A binder for this bacterial cyclic nucleotide-binding domain-containing protein faces a problem of mixed chemistry. The site is built from helices on which aliphatic and aromatic side chains lie beside charged ones. Covering nonpolar surface is generally favorable, whereas taking water away from a charge has a cost.

Target sequence: METKTSILKKIYLFQYLDDNELEHILNIASAKIYKEEAVVFNEGEKGDAFYVVLKGSVRISTVVPGVGEEALAVLKKGNYFGEMALIDNAPRSAAAVANEDTVLLKITDANFRNLLVNDRKLAYKLLWGLVKTFSKRLRETDNKLKNILAIAKNF

Starting minibinder, 66 residues: PSEEELEEEYKRIKAELEVYAEKLNSAIIRLFIRFMKILAKKATPEEMELMLSAARKLLELLRRAQ

Backbone model:
Amino acid sequence: METKTSILKKIYLFQYLDDNELEHILNIASAKIYKEEAVVFNEGEKGDAFYVVLKGSVRISTVVPGVGEEALAVLKKGNYFGEMALIDNAPRSAAAVANEDTVLLKITDANFRNLLVNDRKLAYKLLWGLVKTFSKRLRETDNKLKNILAIAKNF
Amino acid sequence: PSEEELEEEYKRIKAELEVYAEKLNSAIIRLFIRFMKILAKKATPEEMELMLSAARKLLELLRRAQ
Repeated sequence: METKTSILKKIYLFQYLDDNELEHILNIASAKIYKEEAVVFNEGEKGDAFYVVLKGSVRISTVVPGVGEEALAVLKKGNYFGEMALIDNAPRSAAAVANEDTVLLKITDANFRNLLVNDRKLAYKLLWGLVKTFSKRLRETDNKLKNILAIAKNF
Repeated sequence: PSEEELEEEYKRIKAELEVYAEKLNSAIIRLFIRFMKILAKKATPEEMELMLSAARKLLELLRRAQ
């Protein structure tokens, strides 16, 4: 049986958290159920939470004048979105819409901030999760560069 | 390291990370800086050292990428 904590453990941000610490994340979160095509948030809304996809999928979209809705990304189980709300209160740059029947884990900025203040050991592990995420992106970039250089070798 | 040395290192590292966050327009670095600022508040020297160990590693990765 796949649990909510087992899904969260696969997310790089939470990689260093143990099961008890993952339960702390769940304790500050709420599960939200969306029917296909339900709006999670609109473009332009104030961002005050981020989300983890537990089941189903979410499309990130914007309306292009004269064209209509354009999907920028489709996010499935184990992905997260809306994390810019943790950085500032900037308006949402795109809409998030349930692409099918979907279950999301919602974590508000206020609750996440309170967790960092009240459980400092967990917060230090999240700092290392961010370092690991950045390191992964560097390795992916390096691999792409090596591939490009190998292809360009004949020039 | 003394408490004063740790505080000075914190200020230096935060300033350097802020430059990288702006130059690279990186959400990851901005989020890291926000976490640092929250955690630095009333941090013990031990807590400061734990935070700075992660921050030093992030700077190492950033310097290599540049």

All structures and binding outcomes here were computed, and none was measured experimentally. Each design altered the binder and was compared with the current lead, initially the starting sequence.

## Design 1: position 39

Leu39→Asp was predicted to bind far worse. On the binder's second helix, leucine had rested against target Arg120, Ala123, Tyr124 and Leu127, with a backbone hydrogen bond to Arg120. Aspartate kept no steady contact and the binder shifted, probably because a short, charged side chain suited this largely nonpolar patch poorly.

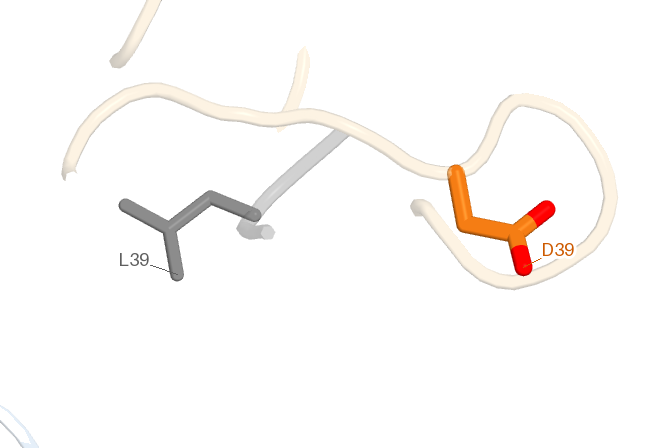
Leu39→Asp, with the old binder laid onto the new pose, the old side chain gray and the new orange; target residues, blue elsewhere, are too distant to be drawn. Throughout, dashed lines are the polar contacts of just the one model drawn; a bond that most other predictions lack is treated as absent in the text.

## Design 2: positions 57 and 61

Lys57→Tyr with Leu61→His was predicted to be harmless but no better. On the third helix, tyrosine kept lysine's contacts with target Trp128 and Val131. Histidine gave up leucine's packing against target Phe134 and Ser135, only grazing Ser135 and Leu138. New contacts along the second helix may have compensated.

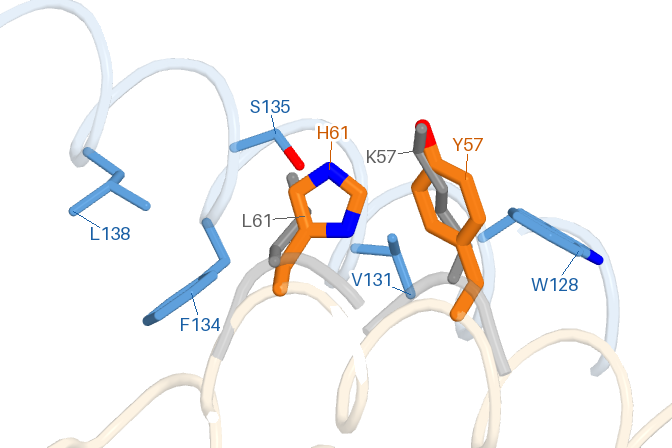
Lys57→Tyr and Leu61→His near target Trp128, Val131, Phe134 and Ser135.

## Design 3: positions 30 and 57

Arg30→Trp with Lys57→Tyr left predicted binding about the same. Tryptophan lay against target Ile87 as arginine had, and tyrosine again met target Trp128 and Val131. Neither ring found a new partner, and neither was kept.

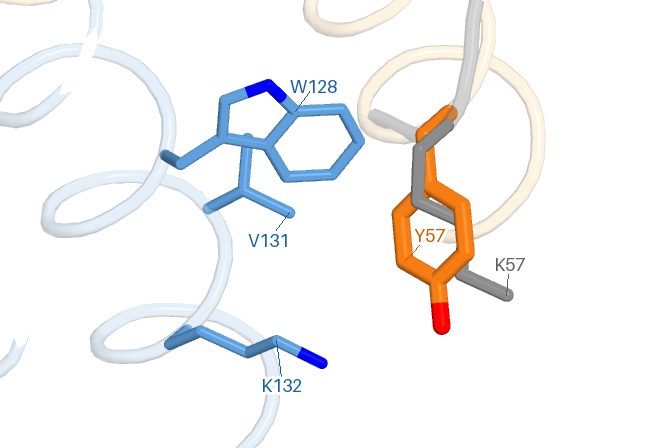
Lys57→Tyr beside target Trp128, Val131 and Lys132.

## Design 4: positions 28 and 32

With Ile28→Lys and Phe32→Met, the modelled interface deteriorated sharply. On the second helix, isoleucine had touched target Thr133, Phe134 and Arg137, while phenylalanine covered Leu127, Leu130 and Val131. The variant could not be placed reliably. A positive charge near target Arg137, the lost ring, or both could have been responsible.

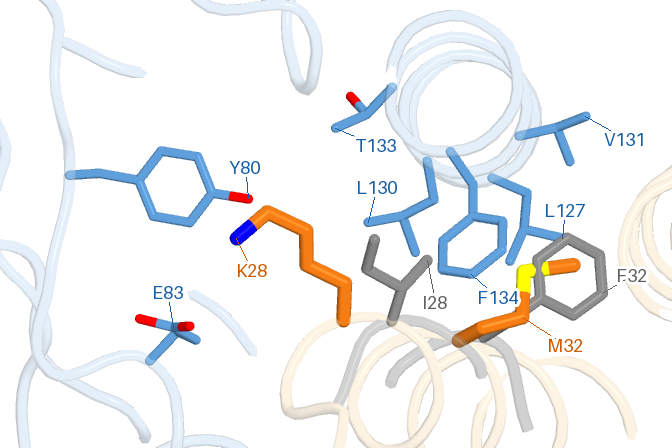
Ile28→Lys and Phe32→Met with target Leu127, Leu130, Val131, Thr133 and Phe134.

## Design 5: position 35

Phe35→Tyr was predicted to destabilize the complex greatly. Phenylalanine had reached from the second helix into a pocket of target Phe112, Leu116, Leu126, Leu127 and Leu130. Tyrosine retained only Phe112 and Leu116, and binder Ile38 lost target Leu116. The added hydroxyl was probably too polar or too bulky for this hollow.

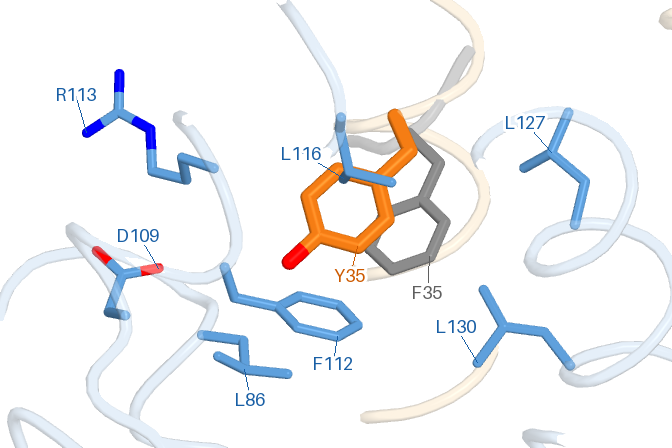
Phe35→Tyr among target Phe112, Leu116, Leu127 and Leu130.

## Design 6: positions 32 and 47

The design carrying Phe32→Trp and Glu47→Tyr was predicted to bind much worse, and its position on the target was uncertain. Tryptophan may have crowded target Leu127, Leu130 and Val131, where phenylalanine had fitted. On the third helix, tyrosine could not reproduce glutamate's salt bridge to target Arg120. The two effects could not be separated.

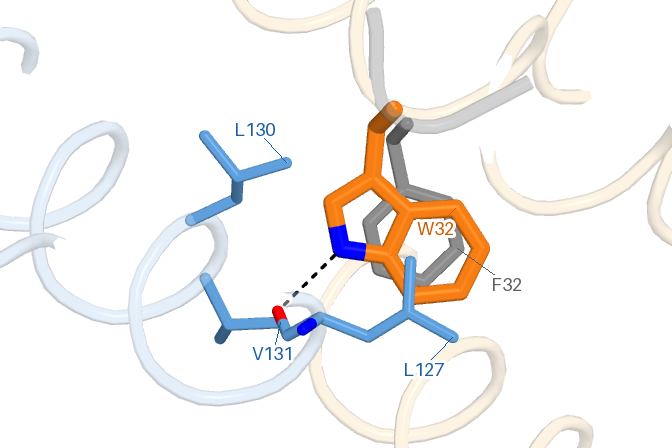
Phe32→Trp facing target Leu127, Leu130 and Val131.

## Design 7: positions 39 and 47

Leu39→Asp with Glu47→Tyr was predicted to be very harmful, and no dependable arrangement emerged. Both original residues had contacted target Arg120 and Tyr124. Because aspartate alone had already fared badly, this pair revealed little about binder position 47.

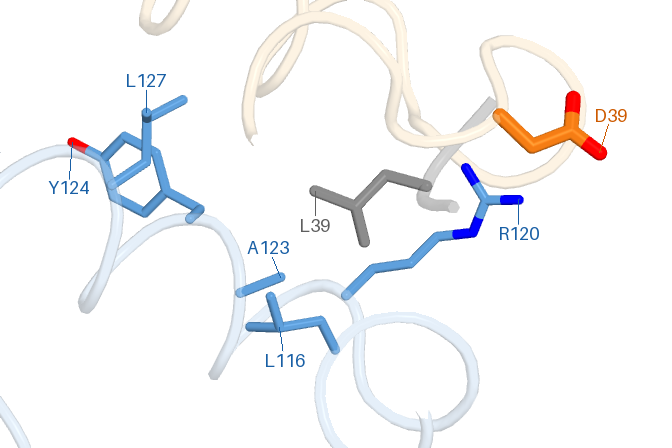
Leu39→Asp with target Arg120, Ala123, Tyr124 and Leu127.

## Design 8: position 39

Leu39→Ile improved the modelled interface, and this design became the current lead. Isoleucine stopped packing against target Arg120 but kept the backbone hydrogen bond, along with contacts to Ala123, Tyr124 and Leu127. Its different branching may have helped its neighbors settle: binder Phe35 reached target Leu13, binder Ile38 met target Arg113, and binder Arg34 gained a hydrogen bond to the backbone of target Ile87.

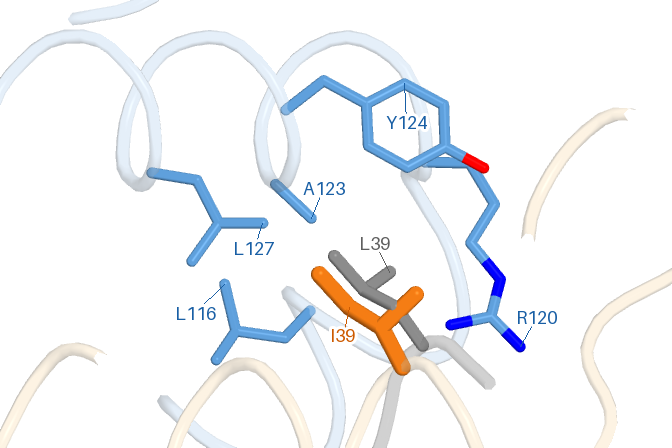
Leu39→Ile beside target Arg120, Ala123, Tyr124 and Leu127.

## Design 9: position 54

Ala54→Ile was predicted to bind worse. This third-helix alanine had touched only target Trp128. Isoleucine added Tyr124 and Leu127, but binder Met51 lost its own contact with target Leu127. The branched side chain may have gained surface at its neighbor's expense.

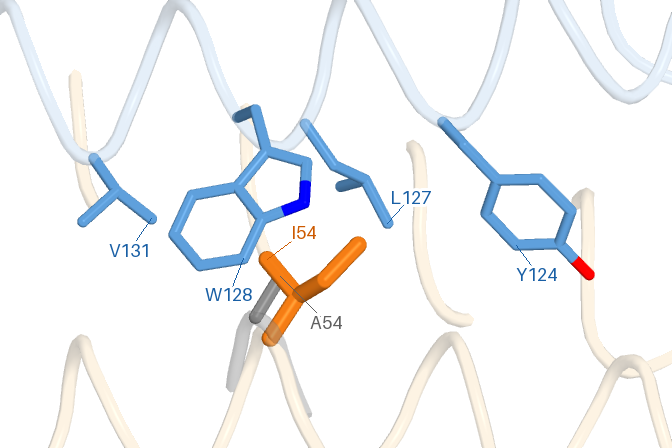
Ala54→Ile facing target Tyr124, Leu127 and Trp128.

## Design 10: position 34

Arg34→His made little difference to predicted binding and was not kept. On the second helix, arginine had formed a salt bridge with target Asp109 and hydrogen bonds to the Leu86 and Ile87 backbones. Histidine retained the Leu86 bond and leaned on Ile87. Relief of repulsion from target Arg113 may have offset the losses.

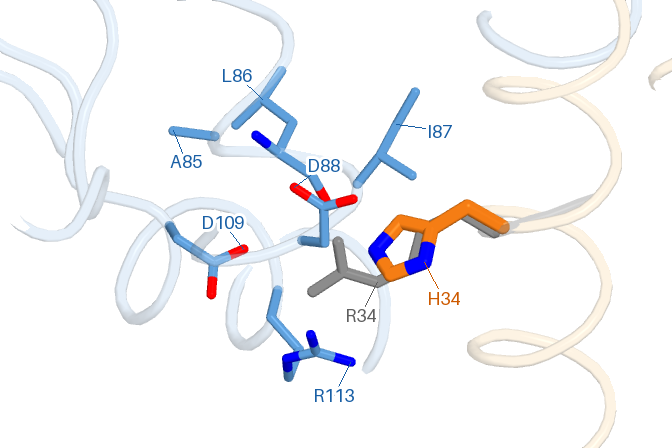
Arg34→His near target Leu86, Ile87, Asp109 and Arg113.

## Design 11: position 35

Phe35→His was predicted to destabilize the complex severely, leaving no trustworthy pose. The smaller, more polar ring was probably a poor substitute for phenylalanine among target Phe112 and the surrounding leucines. Together with the tyrosine result, this suggested a pocket that disfavors polar atoms.

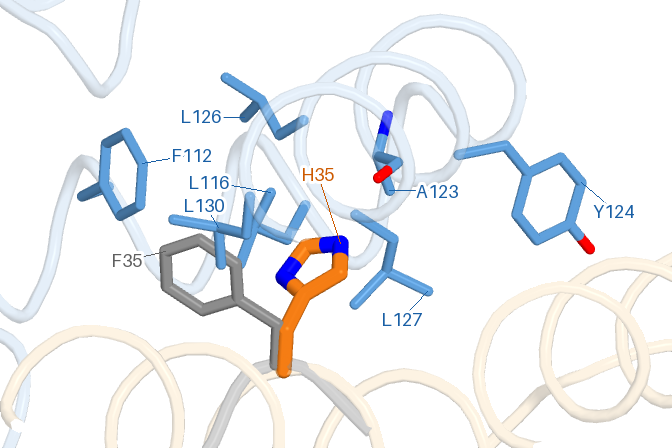
Phe35→His, laid onto the earlier design's pose, among target Phe112, Leu116, Leu126, Leu127 and Leu130.

## Design 12: position 58

After Leu58→Gly, the modelled interface deteriorated greatly. Leucine had pressed against target Phe134, whereas glycine only brushed Val131 and Phe134. Other contacts rearranged, and binder Leu61 lost target Phe134 and Ser135. Besides removing nonpolar surface, flexible glycine may have loosened the third helix.

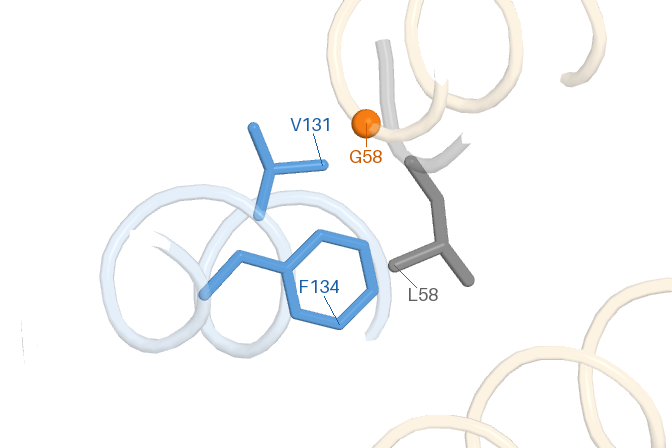
Leu58→Gly opposite target Val131 and Phe134.

## Design 13: positions 31 and 32

Leu31→Lys with Phe32→Trp was predicted to bind far worse, with no reliable placement. The second-helix leucine had nestled among target Tyr12, Leu86, Ile87 and Leu130, where a charge would probably be costly. Tryptophan may again have overfilled phenylalanine's space, although neither swap was tried alone.

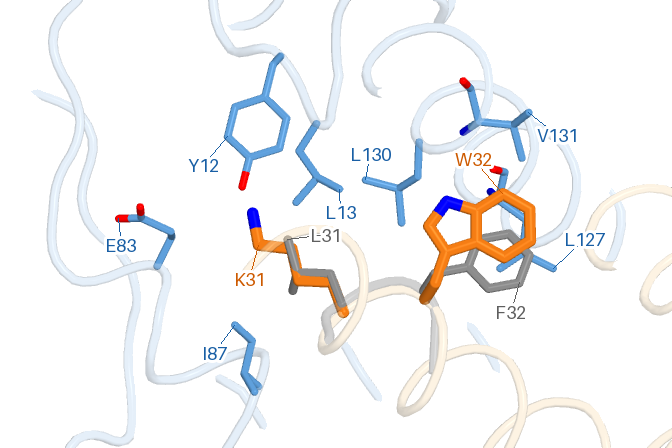
Leu31→Lys and Phe32→Trp, laid onto the earlier design's pose, near target Tyr12, Ile87, Leu127 and Leu130.

## Design 14: positions 27 and 54

Ala27→Thr with Ala54→Tyr was predicted to be helpful, and both entered the current lead. On the second helix, threonine added glancing contacts with target Glu83 and Met84 to alanine's with Tyr12 and Ile87. Tyrosine extended from target Trp128 to Tyr124 and Leu127. Binder Met51 gained target Tyr124, although binder Phe35 lost target Leu126 and Leu127.

Isoleucine at position 54 had reached the same partners and fared worse, so the contacts alone did not explain the gain. A flat ring may have fitted better, or threonine may have contributed.

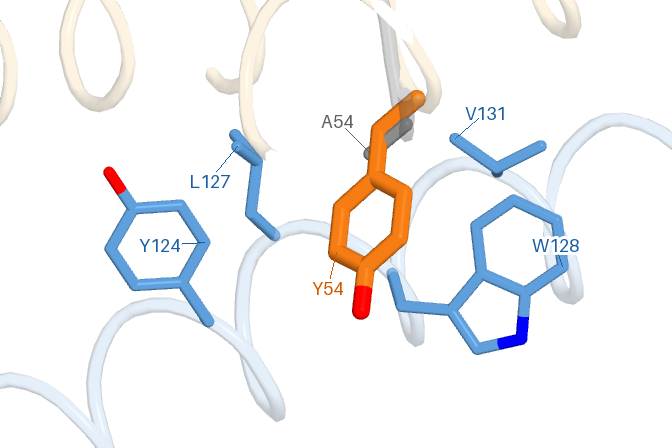
Ala54→Tyr facing target Tyr124, Leu127 and Trp128.

## Design 15: positions 34 and 39

Arg34→Lys with Ile39→Leu was predicted to stabilize the complex, and both were carried forward. Lysine stayed against target Ile87 and near Arg113 but lacked arginine's salt bridge to Asp109. The restored leucine matched isoleucine's contacts with target Arg120, Ala123 and Tyr124. These contacts left the gain unexplained, especially as isoleucine had earlier been favored.

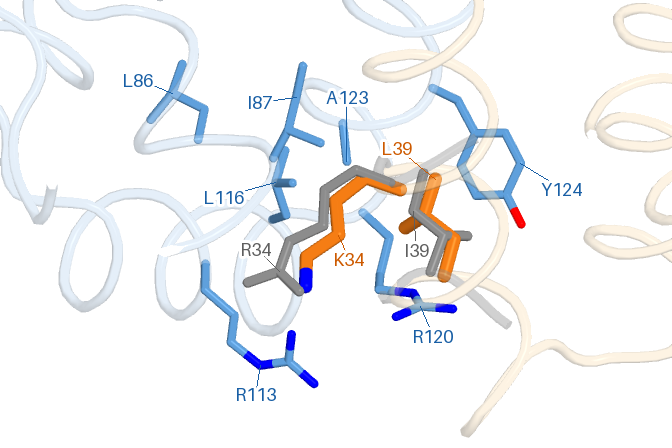
Arg34→Lys and Ile39→Leu with target Ile87, Arg113, Arg120, Ala123 and Tyr124.

## Design 16: positions 34 and 38

Lys34→Arg with Ile38→Leu was predicted to be roughly neutral, so the current lead stood. Arginine regained the salt bridge to target Asp109 and hydrogen bonds to the Leu86 and Ile87 backbones. One helical turn along, leucine kept isoleucine's contact with target Arg113 but lost Leu116. The effects may have cancelled, or both may have been small.

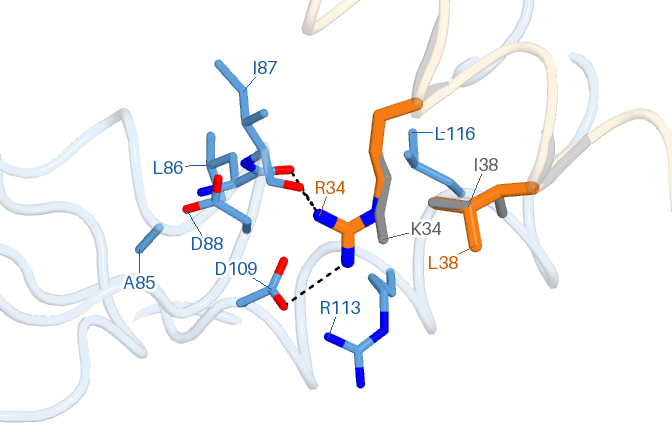
Lys34→Arg and Ile38→Leu near target Leu86, Ile87, Asp109, Arg113 and Leu116.

## What the target wants

Design 15 ranked best overall and was predicted to bind far better than the start, from which it differed by Ala27→Thr, Arg34→Lys and Ala54→Tyr.

Final sequence: PSEEELEEEYKRIKAELEVYAEKLNSTIIRLFIKFMKILAKKATPEEMELMLSYARKLLELLRRAQ

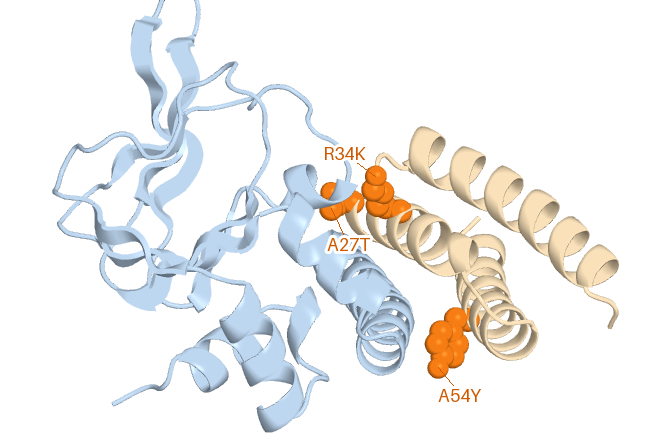
The final complex, with the target pale blue, the binder pale orange and side chains that differ from the start as orange spheres.

The predictions favored a nonpolar face across two binder helices. Single swaps gave the clearest evidence: phenylalanine at 35 for the pocket around target Phe112, leucine or isoleucine at 39 beside target Ala123 and Tyr124, and leucine at 58 against target Phe134. Binder Ile28, Leu31 and Phe32, and the salt bridge from Glu47, also appeared worth keeping, though they were changed only in pairs.

Tyrosine at binder position 54 was favored in combination with threonine at 27, while positions 30, 34, 57 and 61 tolerated the alternatives tried. The predictions argued against charged or polar groups in the nonpolar center, glycine at 58, isoleucine at 54 and, less certainly, tryptophan at 32.